Editing a minibinder against ribosomal protein uL18c

The target was large ribosomal subunit protein uL18c from Bathycoccaceae, possibly a single domain of it.

Target sequence: MTPKEAKRQQRHRKIRSKISGSSERPRISVYRSNQHVYVQVIDDENQKTIAALGTMSASVKAVIGSEEWKGKTVESAEQVGKMLGAVCVEKGITQAVFDRGGFLYHGRVKAIADGARAAGVAM

Starting binder: SDEDEIKDEVKVLKKNKKKLKKLYKIAKKMKKDDKKKLKKLMKEMKKVLIDVDMEGLIPVFGEPMEVQGPAAPLKDLIEILENQIEELEQ

The two are predicted to dock like this:
């Protein structure tokens, strides 16, 4: 096995080692494209989506604006996180496990987590 | 729970990416008020999201497909799947 093959296999095991959520501490799962972010809150024990939101959602556009470039910003990602966190708290969910979805924890991905924490969701 | 599971996951992602590219071509050429074709595109997009374990995002992609048109949400979903394939194949 070459060193390059060994490194690739190690990275794949890291990705496959997925975080799991529960009813009391659901999983916040994040996906991003170049233009937008998408987030869902998942109770893995019951295979149930508790909440989901993205920068394309009408509710988010009502706050950040409808211009296409508004979906790319750290500020819009933070707003998504705040709105998502508020929904969680309204449903009695005050803690979660953050699943960065294979994306680096910075920029828009980090902003989502920061927004959810600001709304009252411990992570 | 090893390299075979990753290859299977990549295969599922690639199959669905190819399907989404076909849907995207239709979305770019369709008339903006073609409600029948839009409903068909949304049904196929839902099947993709279920198949790739993103079922919770069905309304998040579906709402803008209905309001703003199907092309941009489908393009974003293709890019999301492409990023996941790239991560798994590294």
């Amino acid at each position: 096995m070459t060193p390059k093959e060994a490194k690739r296999q190690q990275r794949h095991r890291k990705i496959r080692s997925k975080i799991s959520g529960s009813s009391e501490r659901p999983r916040i799962s994040v996906y991003r494209s170049n233009q937008h972010v998408y987030v869902q809150v998942i109770d893995d024990e019951n295979q149930k989506t508790i909440a989901a939101l993205g920068t394309m959602s009408a509710s988010v556009k009502a706050v950040i604006g409808s211009e296409e470039w508004k979906g790319k910003t750290v500020e819009s990602a933070e707003q998504v996180g705040k709105m998502l966190g508020a929904v969680c708290v309204e449903k009695g969910i005050t803690q979660a496990v953050f699943d960065r979805g294979g994306f680096l924890y910075h920029g828009r991905v980090k902003a989502i987590a920061d927004g959810a924490r600001a709304a009252g969701v411990a992570m | 729970s090893d390299e075979d599971e990753i290859k299977d996951e990549v295969k599922v992602l690639k199959k669905n990416k190819k399907k989404l590219k076909k849907l995207y071509k239709i979305a770019k050429k369709m008339k903006k008020d073609d409600k029948k074709k839009l409903k068909k595109l949304m049904k196929e997009m839902k099947k993709v999201l279920i198949d790739v374990d993103m079922e919770g995002l069905i309304p998040v992609f579906g709402e803008p497909m209905e309001v703003q048109g199907p092309a941009a949400p489908l393009k974003d979903l293709i890019e999301i799947l492409e990023n996941q394939i790239e991560e798994l194949e590294q």

All structures and effects on binding here were computed, and none was measured.

In round 1, binding after E5K, D53T, E87N and L88N was predicted to deteriorate sharply, so the starting design remained the parent, the best design so far. The binder's loop residue Asp53 had grazed target Tyr31 and Gln40, and Glu87 had grazed target Gly102, while Glu5 and Leu88 had no steady contact. The variant had no reliable pose. Losing acidic side chains may have hurt against this basic target, but no edit could be singled out.

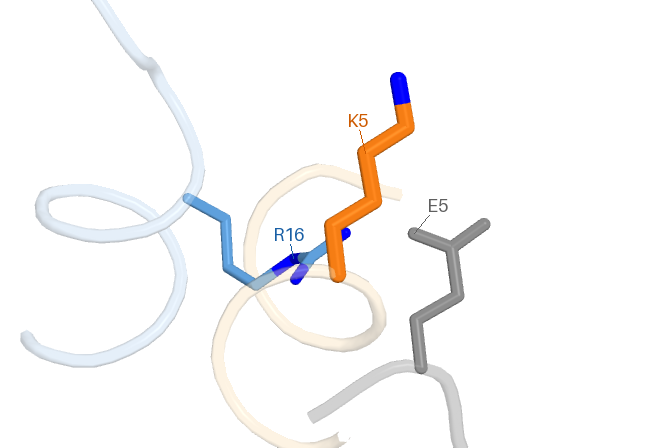
E5K laid onto the parent's pose near target Arg16, with the old side chain gray, the new one orange and target residues blue, as in all close-ups. These views use one predicted model apiece and draw its polar contacts as dashes; some don't hold up in repeat predictions, and the text doesn't count them.

For round 2's E3S, E5D and D8E variant, we'd expect stronger binding than the parent's, and all three edits were kept. None of these first-helix positions had held a steady contact. Now Asp5 packed on target Ile15 and Glu8 brushed target Arg11, though Ser3 stayed free. The binder's Glu9 also met target His12 and Ile15, and its Val12 met His12, suggesting that the gain came from pairing this helix with the target's basic helix.

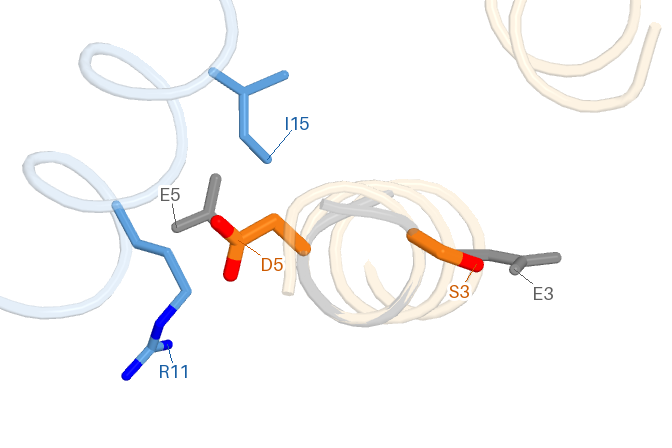
E5D and E3S near target Arg11 and Ile15, with the old binder laid onto the new pose.

Round 3 tried G56A: a much worse binder by prediction, and it was dropped. Gly56, in the binder's third helix, had made a backbone hydrogen bond to Gln40 on a target strand. With alanine, no dependable pose emerged. Glycine lets a backbone approach very closely, and even a methyl group probably interfered.

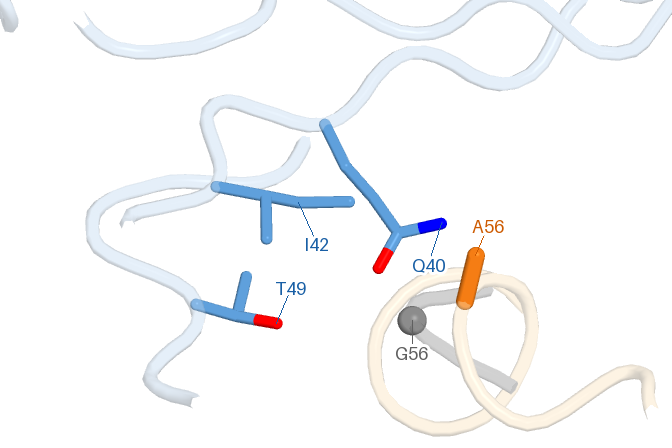
G56A with target Gln40, Ile42 and Thr49.

In round 4, the modelled effect of I80E on target engagement was a large reduction. Ile80, in the fourth helix, had packed on target Tyr31 and Tyr38, whereas glutamate kept only Tyr31. The binder's Gln84 gained a hydrogen bond to target Arg16, but Gly56 lost its bond to Gln40 and Glu9 left Ile15. A charge was likely a poor substitute for a hydrophobic group against these rings, and the parent stayed.

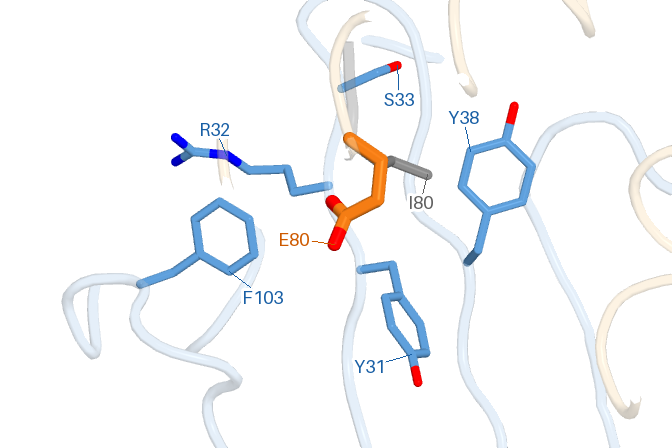
I80E with target Tyr31, Arg32, Ser33, Tyr38 and Phe103.

Binding after round 5's D51K, G56A and V60L was predicted to fall steeply, and the edits were discarded. The binder's Asp51 had formed a salt bridge with target Arg8 and a backbone hydrogen bond to His12, and Val60 had rested on target Tyr38, Ala52 and Leu53. No pose was convincing. Reversing the charge at 51 could have hurt, but G56A alone had already done comparable damage.

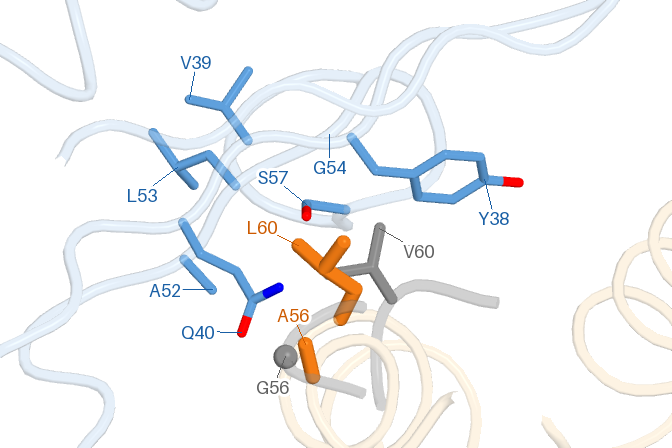
V60L and G56A with target Tyr38, Gln40, Ala52, Leu53 and their neighbours.

For V52R in round 6, we'd expect far weaker binding than the parent's, and valine stayed. Val52, in the binder's second helix, had only skimmed target Arg16, yet the variant could not be placed with confidence. So faint a contact explained little, though a long, positive side chain may have been crowded or repelled beside the target's arginines.

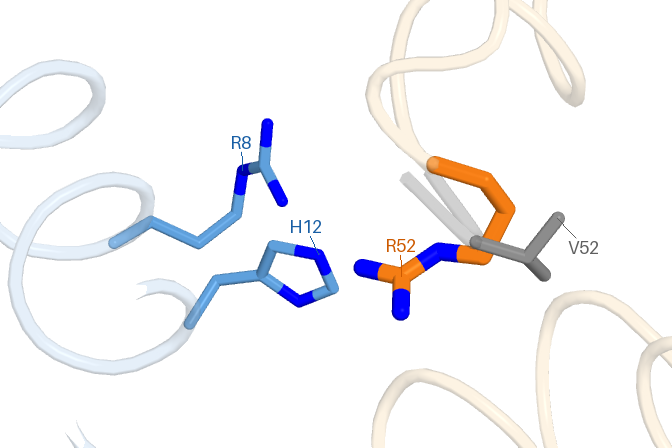
V52R with target Arg8 and His12.

Round 7 made the edit M54S: a far poorer binder in the model, also set aside. Met54, in the third helix, had packed on target Tyr31, and serine left the pose uncertain. Methionine can spread across an aromatic ring, which a short, polar side chain presumably could not.

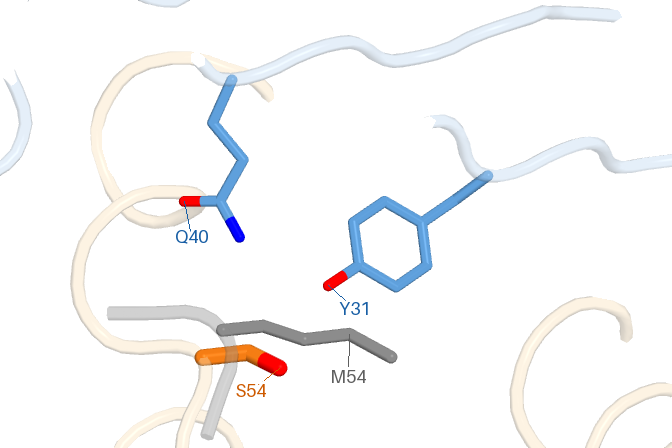
M54S laid onto the parent's pose near target Tyr31 and Gln40.

The computed effect of E9Y, G56A and P70F in round 8 was greatly reduced engagement, so none was kept. Glu9 had packed on target His12 and Ile15 and paired with Arg16. The pose shifted, leaving Tyr9 without a steady partner and Ala56 against target Thr49 instead of bonded to Gln40. Position 70 made no steady contact either way. The binder's Asp5, Val12 and Asp51 also lost contacts with the target's helix. With G56A present, this said little about tyrosine itself.

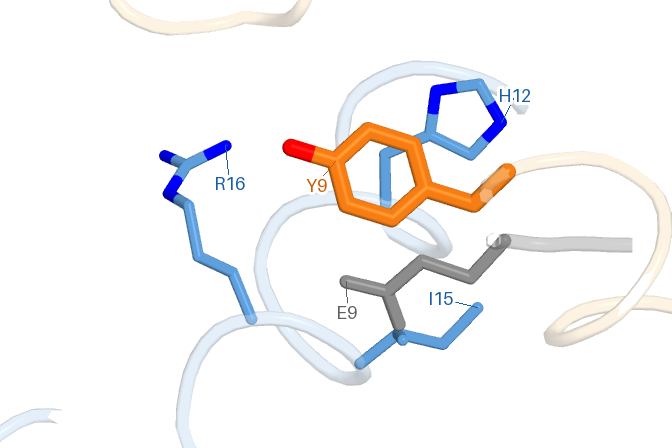
E9Y with target His12, Ile15 and Arg16.

In round 9, binding after L57R was predicted to worsen greatly, and the parent stood. Leu57, in the third helix, had nestled against target Tyr31, Tyr38 and Gln40. Arginine yielded no trustworthy pose, probably because it pushed a long, charged group into a snug, largely nonpolar site.

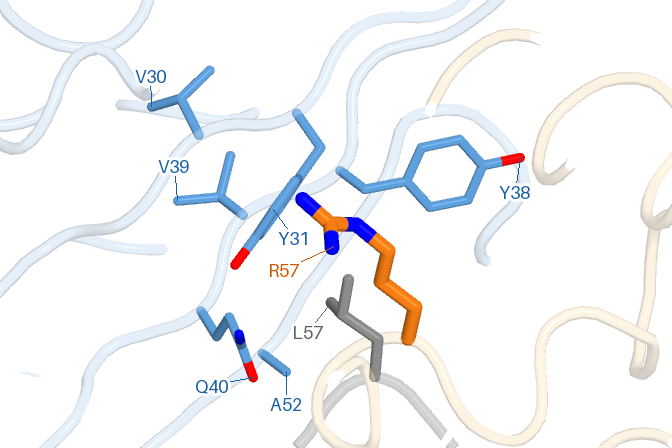
L57R laid onto the parent's pose near target Tyr31, Tyr38, Gln40 and their neighbours.

For round 10's N83F variant, we'd expect binding to be stronger, and it became the parent. Asn83, in the fourth helix, had hydrogen-bonded to the backbone of target Arg32 and packed on Phe103. Phenylalanine gave up the bond but covered both Gly102 and Phe103, while the binder's Glu87 lost its contact with Gly102. An aromatic ring apparently suited this nonpolar target loop better than an amide did.

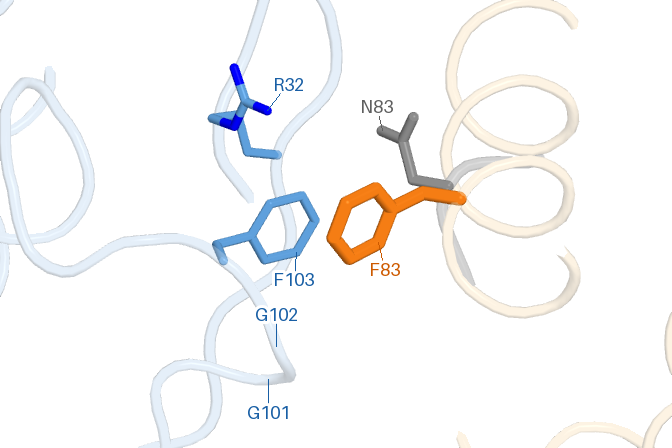
N83F with target Arg32, Gly101, Gly102 and Phe103.

Round 11 combined I6D, E9Y, V52L and L88R: a much weaker predicted binder, which was not kept. The binder's Ile6 and Leu88 had lightly touched target Ile15, Glu9 had engaged His12, Ile15 and Arg16, and Val52's backbone had bonded to Arg16. The variant found no clear pose. Placing charges around hydrophobic Ile15 was one plausible cause among several.

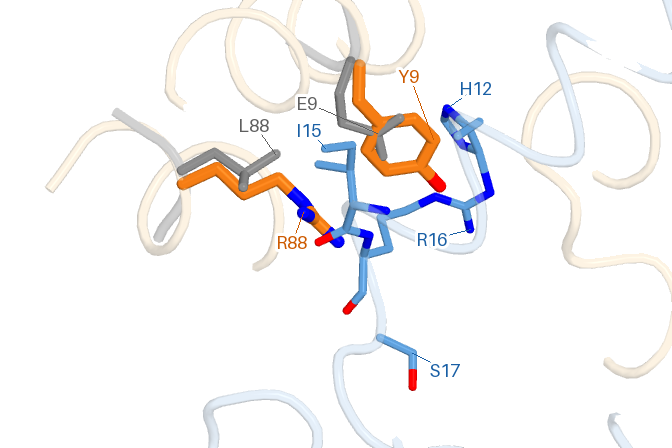
E9Y and L88R laid onto the parent's pose near target His12, Ile15, Arg16 and Ser17.

In round 12, the predicted effect of E9T, I50S and D53W was a steep drop in engagement, leaving the parent unchanged. Thr9 kept only target Ile15 of Glu9's partners. Ile50 had grazed target Gln9, while Ser50 made a backbone hydrogen bond to Arg8. Trp53 packed on target Arg8 and His12 but lacked Asp53's salt bridge to Arg13. Contacts rearranged along the target's helix, and the new ones, including a salt bridge from the binder's Asp5 to Lys14, seemingly did not repay the losses.

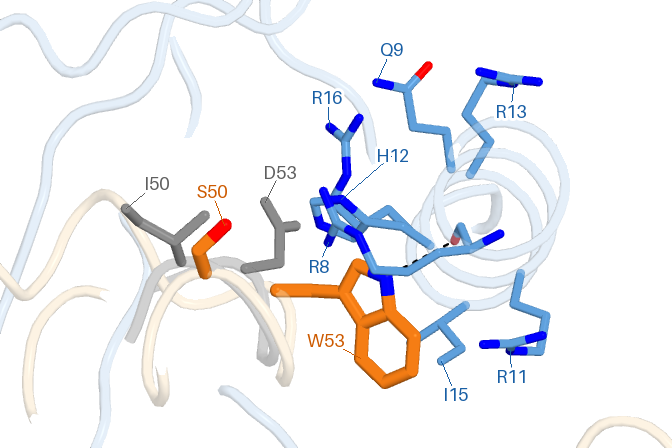
D53W and I50S with target Arg8, His12, Arg13 and their neighbours.

Binding after G56E, E79K and F83M in round 13 was modelled as deteriorating badly, and the edits were dropped. They replaced the glycine against target Gln40, the glutamate that packed on target Ser33 and hydrogen-bonded to Asn34, and the ring on target Gly102 and Phe103. No credible pose remained. Crowding at 56 would fit the alanine result, although any of the edits could have contributed.

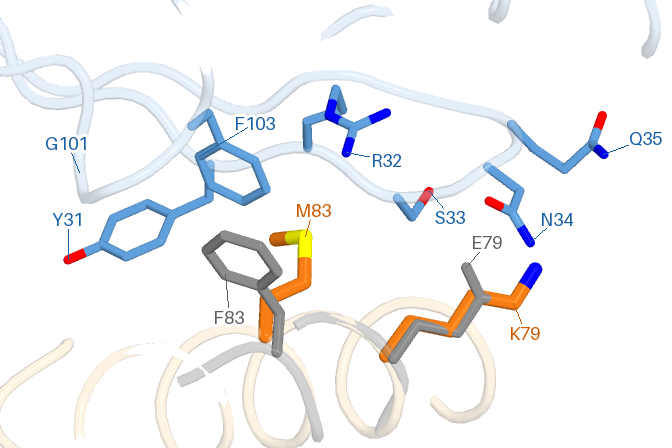
F83M and E79K laid onto the parent's pose near target Ser33, Asn34, Phe103 and their neighbours.

For round 14's E9Y, L38R, V52A and P64Y variant, we'd expect stronger binding than the parent's, and all four edits were carried forward. Tyr9 gave up glutamate's polar bonds but still packed on target His12, Ile15 and Arg16. Pro64 had touched target Met56, and Tyr64 kept that contact while packing on and hydrogen-bonding to His36. Ala52 only brushed target Arg16 and Tyr31, without valine's backbone bond, and binder position 38 stayed off the interface.

Elsewhere, the binder's Ile6 packed on target Ile15 and Glu8 formed a salt bridge with Arg11, while Val12 left His12 and Asp53 left Arg13. No edit could claim the gain alone, but tyrosine at 9 was evidently acceptable in this company.

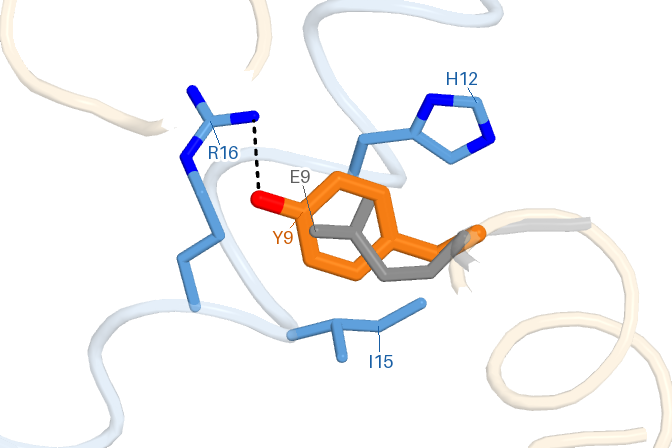
E9Y with target His12, Ile15 and Arg16.

Round 15 introduced D53E, D76T and E79L: a far worse binder as computed, so the parent stayed. Asp53 had by now formed a salt bridge with target Arg27 and backbone hydrogen bonds to Tyr31 and Gln40. In the fourth helix, Asp76 had hydrogen-bonded to target Ser33 and Tyr38, and Glu79 to Asn34. The variant had no reliable pose, plausibly because several polar anchors were disturbed at once.

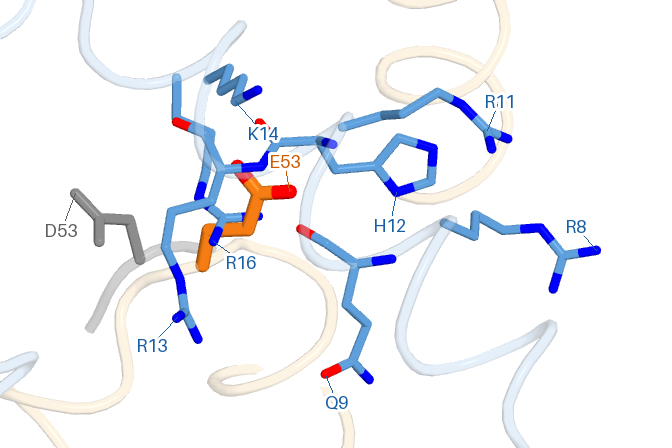
D53E laid onto the parent's pose near target Arg8, His12, Arg13, Arg16 and their neighbours.

In round 16, predicted engagement after D51E was comparable to the parent's, and the edit was not adopted. Asp51, in the second helix, no longer had a steady partner, while Glu51 made a backbone hydrogen bond to target Arg16. The charge was preserved, and the added bond brought no clear benefit.

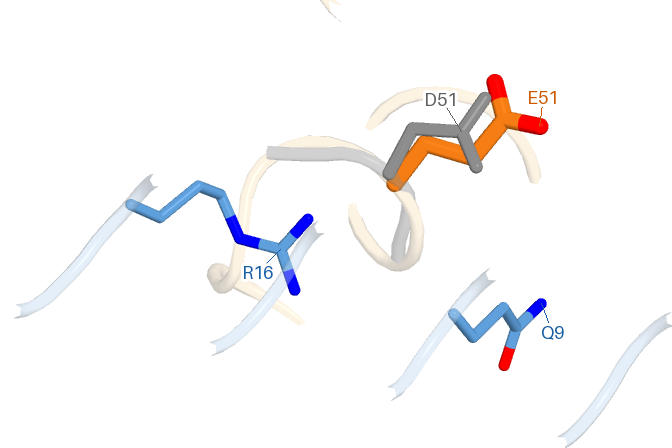
D51E with target Gln9 and Arg16.

Binding after round 17's Y9Q, I50T, A52L and V60E was predicted to decline severely, and the parent was retained. Tyr9 had covered target His12, Ile15 and Arg16, and the binder's Ile50 and Ala52 had made only glancing contacts. The variant's pose was unresolved. Swapping Val60 for a charge against target Tyr38, Ala52 and Leu53 was a likely liability, but it was not tested alone.

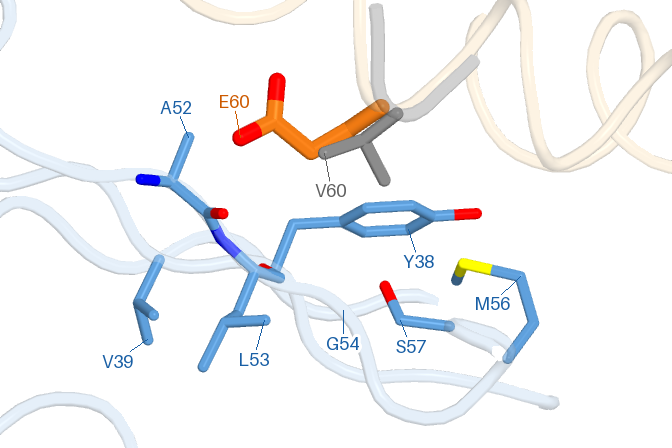
V60E laid onto the parent's pose near target Tyr38, Ala52, Leu53 and their neighbours.

For V60Y in round 18, we'd expect weaker binding than the parent's, and valine was retained. Tyrosine still touched target Leu53 but traded Tyr38 and Ala52 for Met56 and Ser57. The binder's Leu57 moved off target Tyr31 and onto target Ala52, and Glu8 left Arg8. The ring seemed too large for valine's niche, despite a new backbone bond from binder Ala52 to Tyr31.

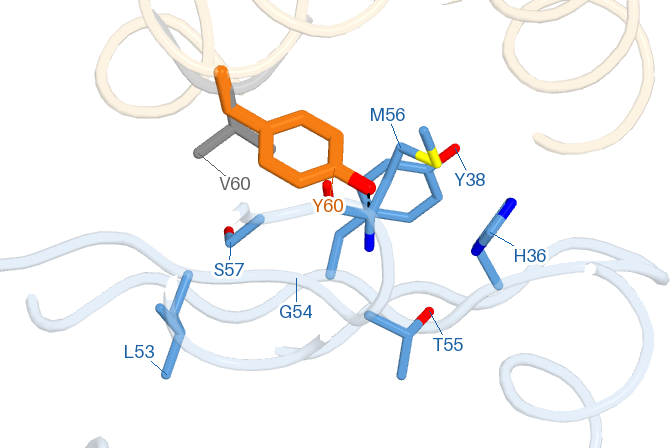
V60Y with target Tyr38, Leu53, Met56, Ser57 and their neighbours.

The best design came from round 14 and carried E3S, E5D, D8E, E9Y, L38R, V52A, P64Y and N83F. It was predicted to bind far better than the start, with a confidently modelled interface.

Final binder: SDSDDIKEYVKVLKKNKKKLKKLYKIAKKMKKDDKKKRKKLMKEMKKVLIDADMEGLIPVFGEYMEVQGPAAPLKDLIEILEFQIEELEQ

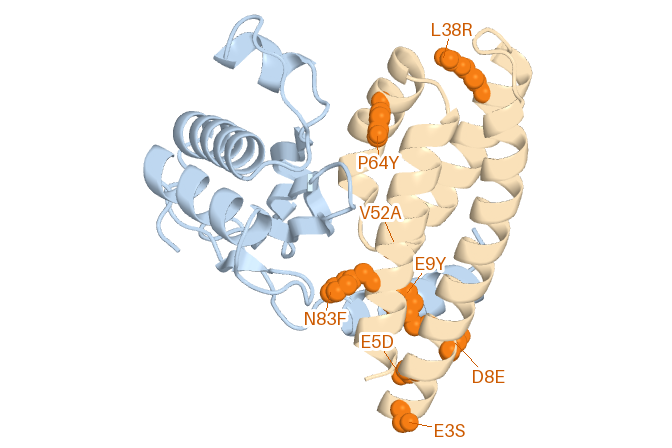
The final complex, with the target pale blue, the binder pale orange and side chains that differ from the start as orange spheres.

The predictions favored a hydrophobic centre over target Tyr31 and Tyr38, built from the binder's Met54, Leu57, Val60, Phe61 and Ile80, with Gly56 allowing a close approach to target Gln40. Single edits argued against even alanine at 56, serine at 54, a charge at 57 or 80, a bulky ring at 60 and arginine at 52.

Around that centre, they favored an aromatic ring at binder position 83 against target Gly102 and Phe103. With support only from combined edits, they also favored tyrosines at 9, along target His12, Ile15 and Arg16, and at 64, beside target His36 and Met56. Acidic side chains completed the modelled interface: Asp5 and Glu8 paired with target Arg11, Asp53 with Arg27, and Asp76 and Glu79 bonded to the region from Ser33 to Tyr38. Overall, the predictions favored preserving the tight centre and its polar anchors while extending contact at the edges.